# Mutating a minibinder against a Bacteroidota endonuclease

Target endonuclease sequence: MGKNGYVYIVSNTHRTMFYIGVTSDLESRAYQHENGLMKGFSKKYNCVDLIYYEVFNHIEPAIAREKVLKKWKREWKERIILEMNPEMRRLNDEVFRFN

Starting minibinder sequence: SEQKEVIEKLKEILEKIKENGIKIGEKLEDIYELQRKVIIKGGFDEKVFDILDFILNLPVMADDEDKENFKLPKEDVDYMLETLEKL

Computed backbone of the complex, before any changes:
């Protein structure tokens, strides 16, 4: 019901750094990346642009998927990101909309 | 409190990272266990989750650059430590 899980990837401005996370509330977490602690990190590690996400019916599969993705080589992560988001554009405004 | 316990563990981890760099291999499962607790129980300050999640991303970031030469800048470690001190 309200217990979906999300695996997501956020990145810095130049897309040189991927940050993989898991959450039960993607909209809230994306907002937190943009407006919270992450903004205070140095520019390279300031990963606030949501560029990819996956939806699960429960948080546990999302946690398991997150662990898998964190072990992948960068090229493999780039492939799935580009399949969903070929320009690696910011998806933040899209997930903030009501559906 | 449970949040205080997590905060103290995070400070310990961050101090080791500051001194020795990112060598958290054998502690990684302990840190994932903390993440699961924070996600499932809820009620933790968002900054606690942010810092925990950031630490779990250090191996990912090392892979994106050069694992053997990866060093998180001390100012970023200090930023996280100062954040935890204020909680």
């Amino acid at each position: 019901m309200g217990k979906n899980g999300y695996v997501y990837i956020v990145s810095n401005t130049h897309r040189t750094m991927f940050y993989i996370g898991v959450t039960s509330d993607l909209e809230s977490r994306a907002y937190q990346h943009e407006n919270g602690l992450m903004k205070g990190f140095s520019k390279k590690y300031n990963c606030v642009d949501l560029i990819y996400y996956e939806v699960f019916n429960h948080i546990e599969p999302a946690i398991a998927r997150e662990k898998v993705l964190k072990k992948w080589k960068r090229e493999w992560k780039e492939r799935i990101i580009l399949e969903m988001n070929p320009e690696m554009r910011r998806l933040n405004d899209e997930v903030f909309r009501f559906n | 409190s449970e949040q205080k316990e997590v905060i103290e563990k995070l400070k310990e981890i961050l101090e080791k990272i500051k001194e020795n760099g990112i060598k958290i291999g054998e502690k990684l499962e302990d840190i994932y266990e903390l993440q699961r607790k924070v996600i499932i129980k809820g009620g933790f300050d968002e900054k606690v989750f942010d810092i925990l999640d950031f630490i779990l991303n250090l191996p990912v970031m090392a892979d994106d650059e050069d694992k053997e030469n990866f060093k998180l800048p001390k100012e970023d470690v200090d930023y996280m430590l100062e954040t935890l001190e204020k909680l």

The site combined an exposed strand around the target's Tyr19 and Ile20, a hydrophobic patch formed by Leu37, Met38, Phe41 and Tyr45, and a helix bearing Glu60, Glu66, Lys67 and Lys70. The 87-residue binder covered it mainly with its second, third and fourth helices.

All structures and binding outcomes here were computed, and none was measured. Each round mutated the running best binder and was compared with it.

## Round 1: glutamate in place of Gln35

Glutamate at this second-helix position ranked better and became the running best. Gln35 had hydrogen-bonded to the target's Glu66, whereas Glu35 found no lasting partner. The binder's Asp53 gained a salt bridge to the target's Lys70. Extra negative charge may have suited this lysine-rich helix, though no direct contact explained the gain.

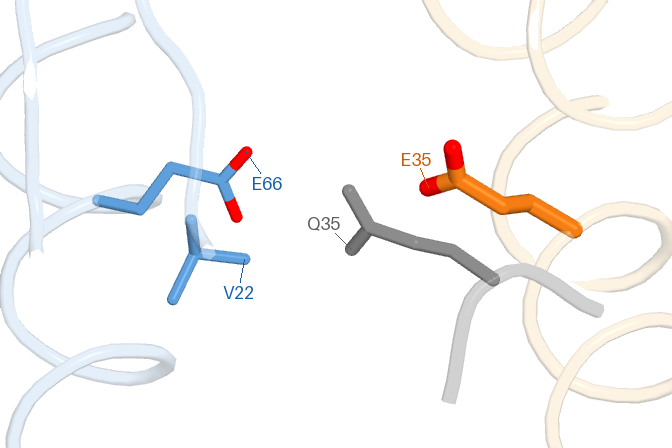
Glutamate in place of Gln35 near the target's Val22 and Glu66, with the old side chain gray, the new one orange and target residues blue. The close-ups each come from a single predicted structure, whose polar contacts are dashed; the text follows the consensus of the predictions, so the two can differ.

## Round 2: glycine in place of Asp53, tyrosine in place of Phe70

The pair ranked about the same and was not kept. Asp53, on the third helix, had hydrogen-bonded to the target's Tyr19 and formed salt bridges with Arg29 and Lys70, while sitting near the like-charged Glu66. Glycine only grazed Tyr19. The binder's new loop tyrosine added a hydrogen bond to the target's Tyr45, so losses and gains may have cancelled.

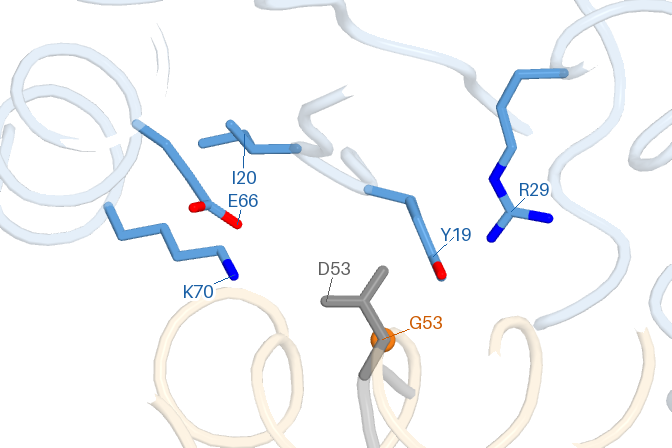
Glycine in place of Asp53 near the target's Tyr19, Arg29, Glu66 and Lys70.

## Round 3: alanine in place of Glu46, phenylalanine in place of Met61

These third-helix mutations left the ranking essentially unchanged and were dropped. Alanine gave up a hydrogen bond to the target's Gln32. Phenylalanine extended methionine's contact with the target's Met17 to Phe18, Tyr19 and Tyr45, but the broader packing brought no net benefit.

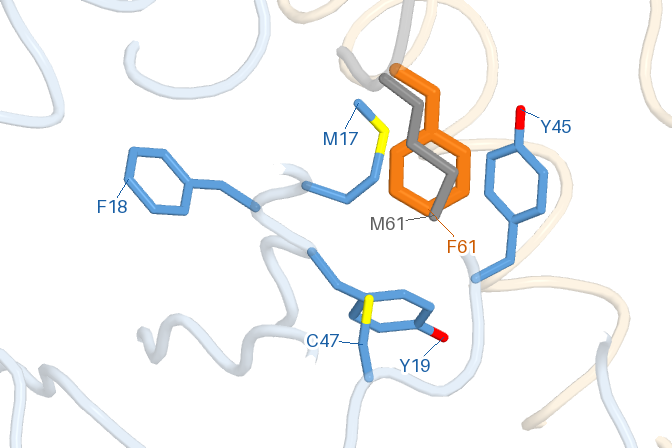
Phenylalanine in place of Met61 near the target's Met17, Phe18, Tyr19 and Tyr45.

## Round 4: glutamate in place of Val60

With this mutation, the modelled interaction got much weaker. Valine, on the third helix, had rested against the target's Ile20 and Lys70. Glutamate traded that for a salt bridge to Lys77, and the adjoining binder loop lost hydrogen bonds to the target's backbone. A charge probably could not replace the snug nonpolar fit.

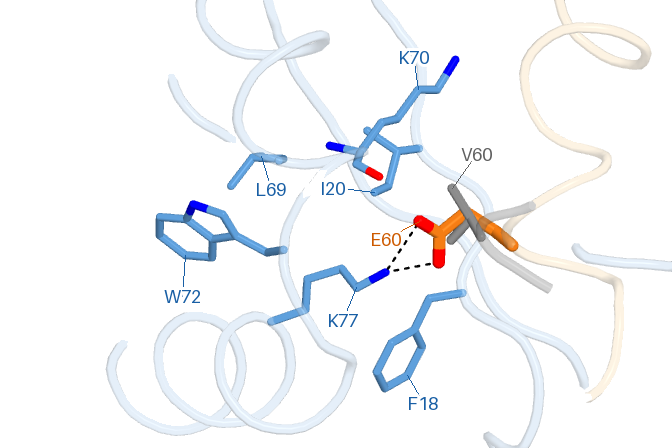
Glutamate in place of Val60 near the target's Ile20, Lys70 and Lys77.

## Round 5: tyrosine in place of both Asp53 and Glu65

The double tyrosine underperformed in silico. Tyr53 lay along the target's Tyr19, Gly21 and Val22, without aspartate's hydrogen bond or salt bridges. Tyr65, in the loop, swapped a salt bridge with the target's Lys44 for contacts with Thr16. Lost charge pairing or added bulk could have been responsible, at either position.

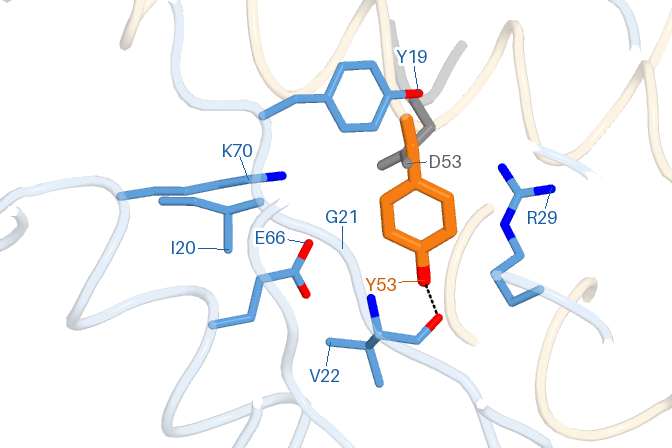
Tyrosine in place of Asp53 near the target's Tyr19, Gly21 and Val22.

## Round 6: tyrosine in place of Asp64, glutamate in place of Phe70

These loop mutations ranked level with the running best and were set aside. Tyr64 still touched the target's Arg74 but lost aspartate's salt bridge to it and its hydrogen bond to Phe18's backbone. Glu70 left the target's Tyr45 and paired with Lys44. The loop seemed able to exchange contacts at little cost.

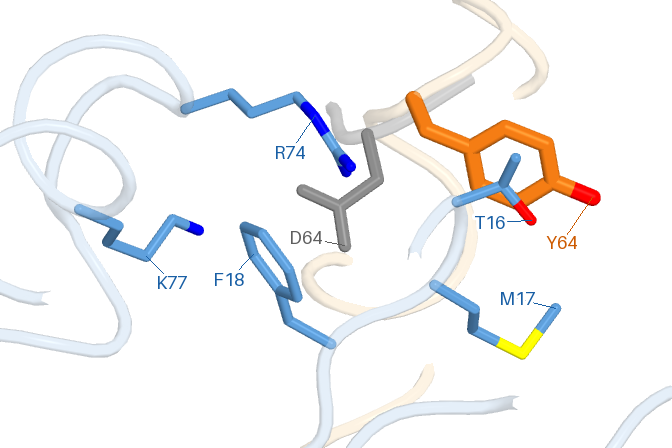
Tyrosine in place of Asp64 near the target's Thr16, Met17, Phe18 and Arg74.

## Round 7: arginine in place of Asn57

Arginine ranked far worse, and the binder could no longer be placed with confidence. From the third helix, asparagine had packed against the target's Tyr19 and hydrogen-bonded to the backbone of Ile20. Its short amide suited an exposed strand edge, where a long, charged side chain probably lacked room.

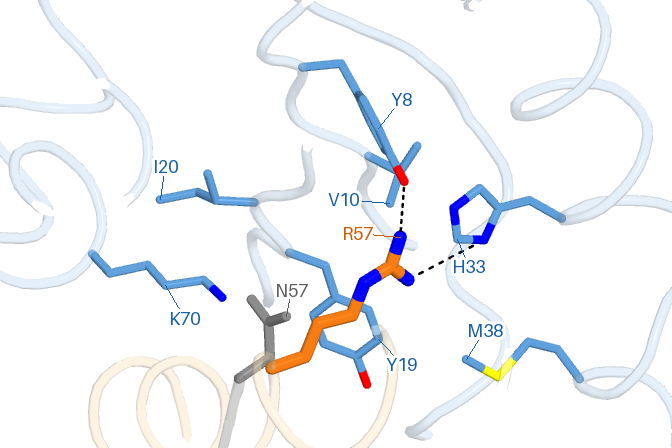
Arginine in place of Asn57 near the target's Tyr19 and Ile20.

## Round 8: lysine in place of Asn57, tyrosine in place of Asp64

This combination was predicted to bind far worse. The binder shifted, with Lys57 hydrogen-bonding to the backbone of the target's Cys47 instead of Ile20, and Tyr64 touching Thr16 and Met17 but missing Arg74. Rounds 6 and 7 made lysine the likelier cause, although it was not tested alone.

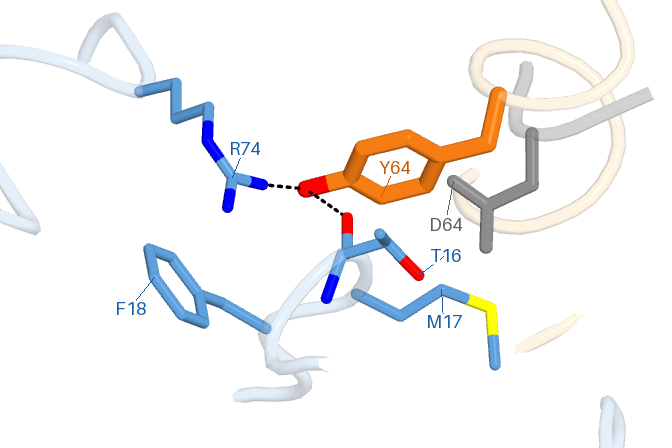
Tyrosine in place of Asp64 near the target's Thr16, Met17 and Arg74, with the old binder laid onto the new pose.

## Round 9: threonine in place of Pro73

Threonine made no appreciable difference to the ranking and was not retained. The loop proline had leaned on the target's Tyr45, while threonine made no consistent contact, suggesting that this peripheral packing mattered little.

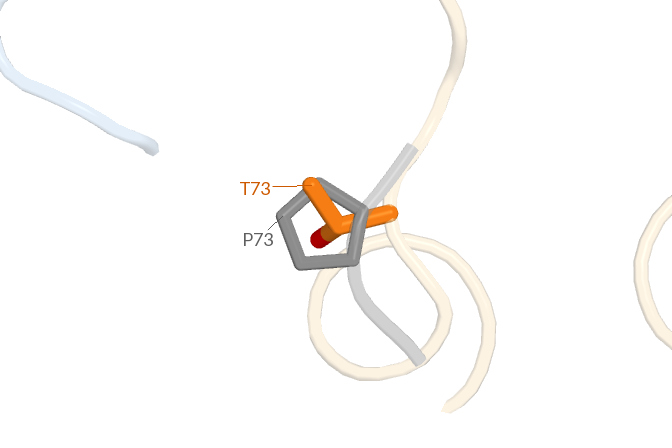
Threonine in place of Pro73, with the old binder laid onto the new pose and no target residue close enough to draw.

## Round 10: isoleucine in place of Asp50, tyrosine in place of Phe70

The pair outperformed the running best in silico, and both mutations were carried forward alongside Glu35. On the third helix, Ile50 gave up aspartate's salt bridge to the target's Arg29, kept contact with Leu37 and added Gln32. Tyr70 lost its hold on the target's Tyr45, while the binder's Arg36 and Ile40 gained packing against the target's Ile63. An uncharged residue beside Leu37 plausibly helped, but neither mutation was isolated.

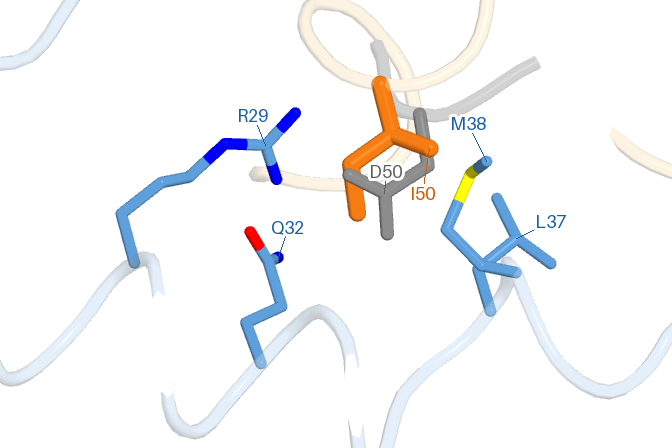
Isoleucine in place of Asp50 near the target's Arg29, Gln32, Leu37 and Met38.

## Round 11: glycine in place of Asp53

On its own, glycine ranked about the same, so aspartate stayed. The hydrogen bond to the target's Tyr19 and salt bridge to Lys70 disappeared, but so did the close approach to Glu66. Relief of that repulsion may have offset the losses.

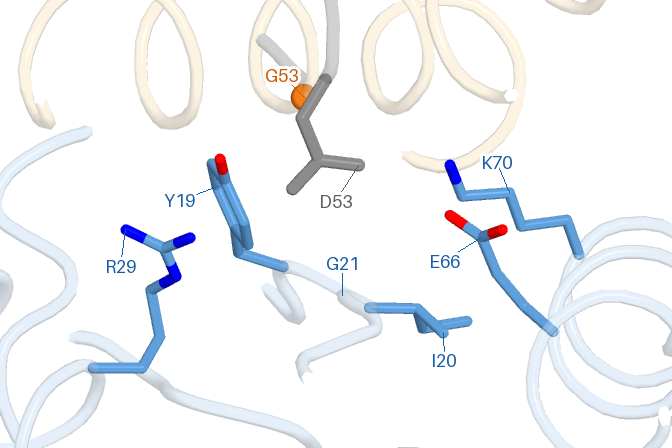
Glycine in place of Asp53 near the target's Tyr19, Glu66 and Lys70.

## Round 12: aspartate in place of Glu35

Aspartate ranked much lower. In the running best, Glu35 now formed a salt bridge with the target's Lys70 despite lying near Glu66. One methylene shorter, aspartate lost the bridge and kept the unfavorable neighbor. Reach apparently mattered as well as charge.

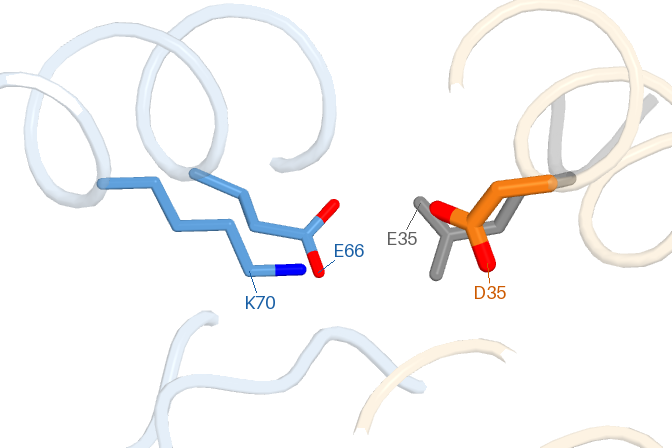
Aspartate in place of Glu35 near the target's Glu66 and Lys70.

## Round 13: alanine in place of Ile40, isoleucine in place of Val60

Together these made the modelled interaction far weaker. Alanine, on the second helix, lost packing against the target's Glu60 and Ile63, and that binder helix also lost salt bridges. The binder's Ile60 still touched the target's Lys70 but no longer Ile20. Either mutation could have spoiled the fit.

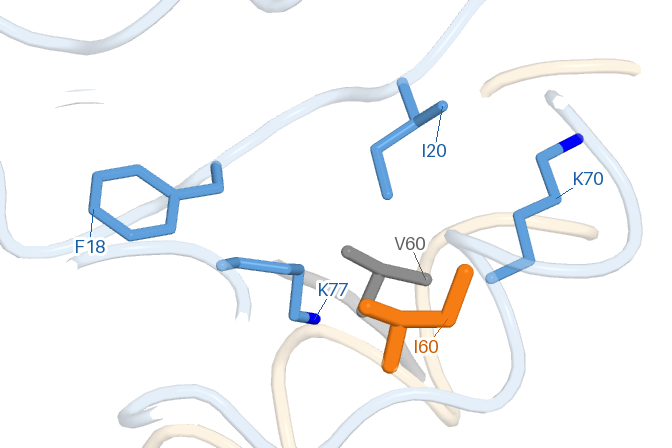
Isoleucine in place of Val60 near the target's Ile20 and Lys70.

## Round 14: asparagine in place of Ile50, phenylalanine in place of Tyr79

This pair ranked on a par with the running best and was not adopted. Asn50 hydrogen-bonded to the target's Arg29 and packed against Leu37 and Met38. Phe79, on the fourth helix, traded the target's Leu37 for Lys39 while keeping Gly40 and Phe41. Neither a hydrophobe at 50 nor a hydroxyl at 79 appeared essential.

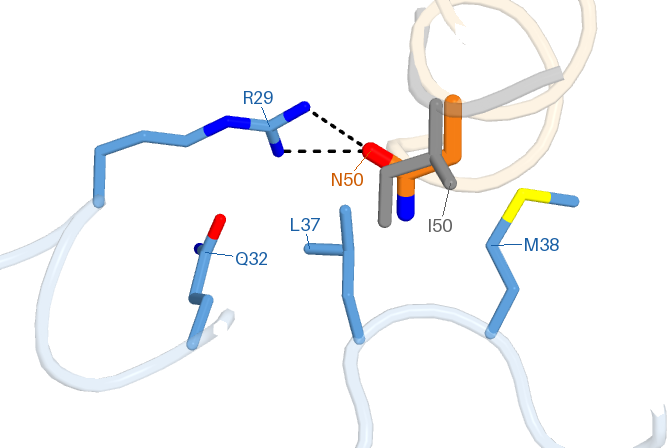
Asparagine in place of Ile50 near the target's Arg29, Leu37 and Met38.

## Round 15: aspartate in place of Lys47, methionine in place of Asp76

The combination was predicted to bind worse. Asp47, on the third helix, touched the target's Leu37 as lysine had. Met76, on the fourth, packed against the target's Phe41, Ser42 and Tyr45, an area aspartate had only brushed. These local contacts did not explain the decline, though the binder's Glu35 lost its bridge to the target's Lys70.

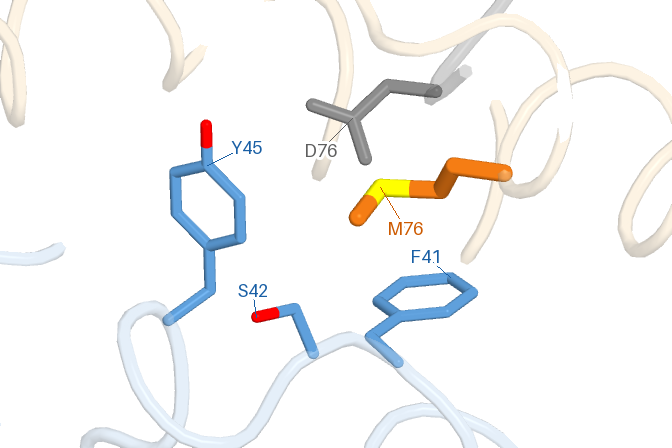
Methionine in place of Asp76 near the target's Phe41, Ser42 and Tyr45.

## Round 16: phenylalanine in place of Glu29

Phenylalanine ranked lower. Glutamate had formed a salt bridge with the target's Lys67, and the ring found no stable contact. The binder's Arg36 also lost its bridge to the target's Glu60, suggesting that Glu29 had helped hold the second helix in position.

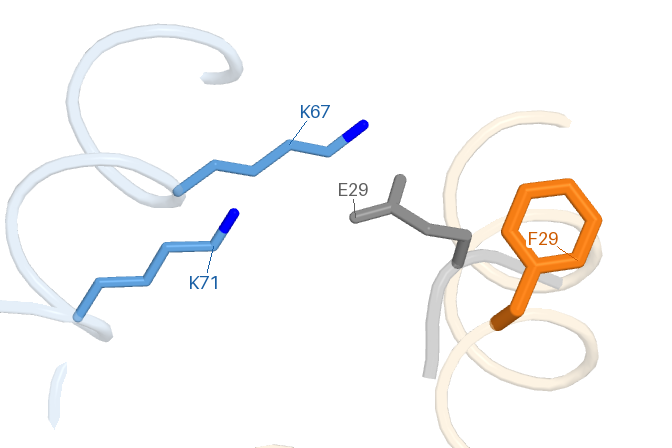
Phenylalanine in place of Glu29 near the target's Lys67 and Lys71.

## Round 17: glutamate in place of Tyr79

Glutamate underperformed in silico. Tyrosine had covered the target's Leu37, Gly40 and Phe41, whereas glutamate reached only Phe41. Since phenylalanine was tolerated in round 14, this nonpolar surface probably preferred an aromatic ring.

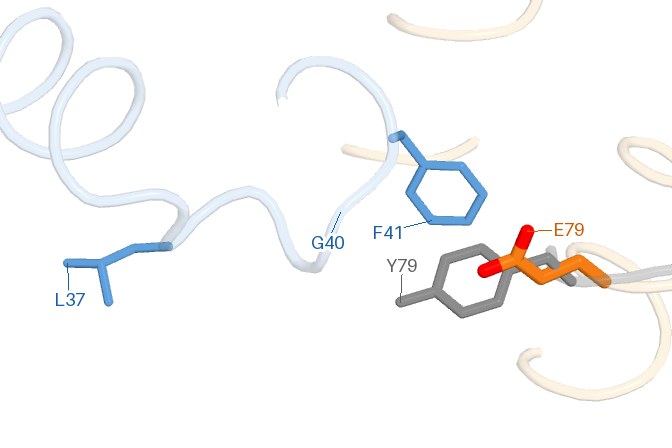
Glutamate in place of Tyr79 near the target's Leu37, Gly40 and Phe41.

## The overall best design

The best design came from round 10, with glutamate in place of Gln35, isoleucine in place of Asp50 and tyrosine in place of Phe70. It ranked far better than the start and had a confidently predicted interface.

Final sequence: SEQKEVIEKLKEILEKIKENGIKIGEKLEDIYELERKVIIKGGFDEKVFIILDFILNLPVMADDEDKENYKLPKEDVDYMLETLEKL

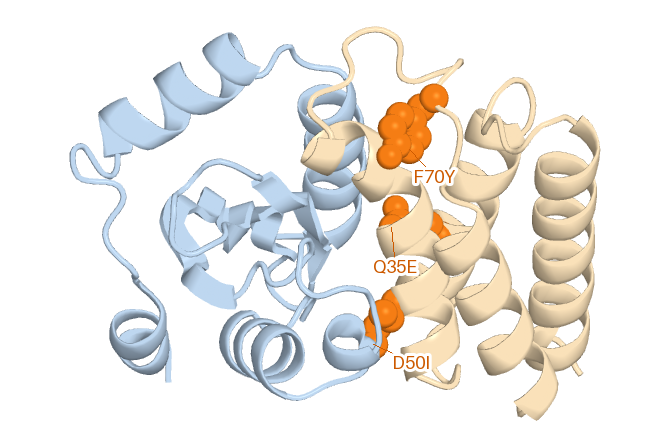
The final complex, with the target pale blue, the binder pale orange and side chains that differ from the start as orange spheres.

## What this target wants from a binder

At the strand, the predictions favored compact binder residues: Asn57 to hydrogen-bond with the target's Ile20 backbone, and Val60 to pack against its side chain. Along the target's helix, they favored glutamates at binder positions 29 and 35, long enough to reach Lys67 and Lys70. The binder's Arg36 and Ile40 met the target's Glu60 and Ile63, though neither was mutated alone. Over the hydrophobic patch, the preference appeared to be an uncharged residue at 50 and an aromatic one at 79, alongside the untested Phe54.

The predictions argued against long basic side chains at binder position 57, glutamate at 60 or 79, aspartate at 35 and phenylalanine at 29. Position 53 tolerated glycine, and loop positions 64, 70 and 73 appeared forgiving. Extra contacts alone did not reliably improve predicted binding.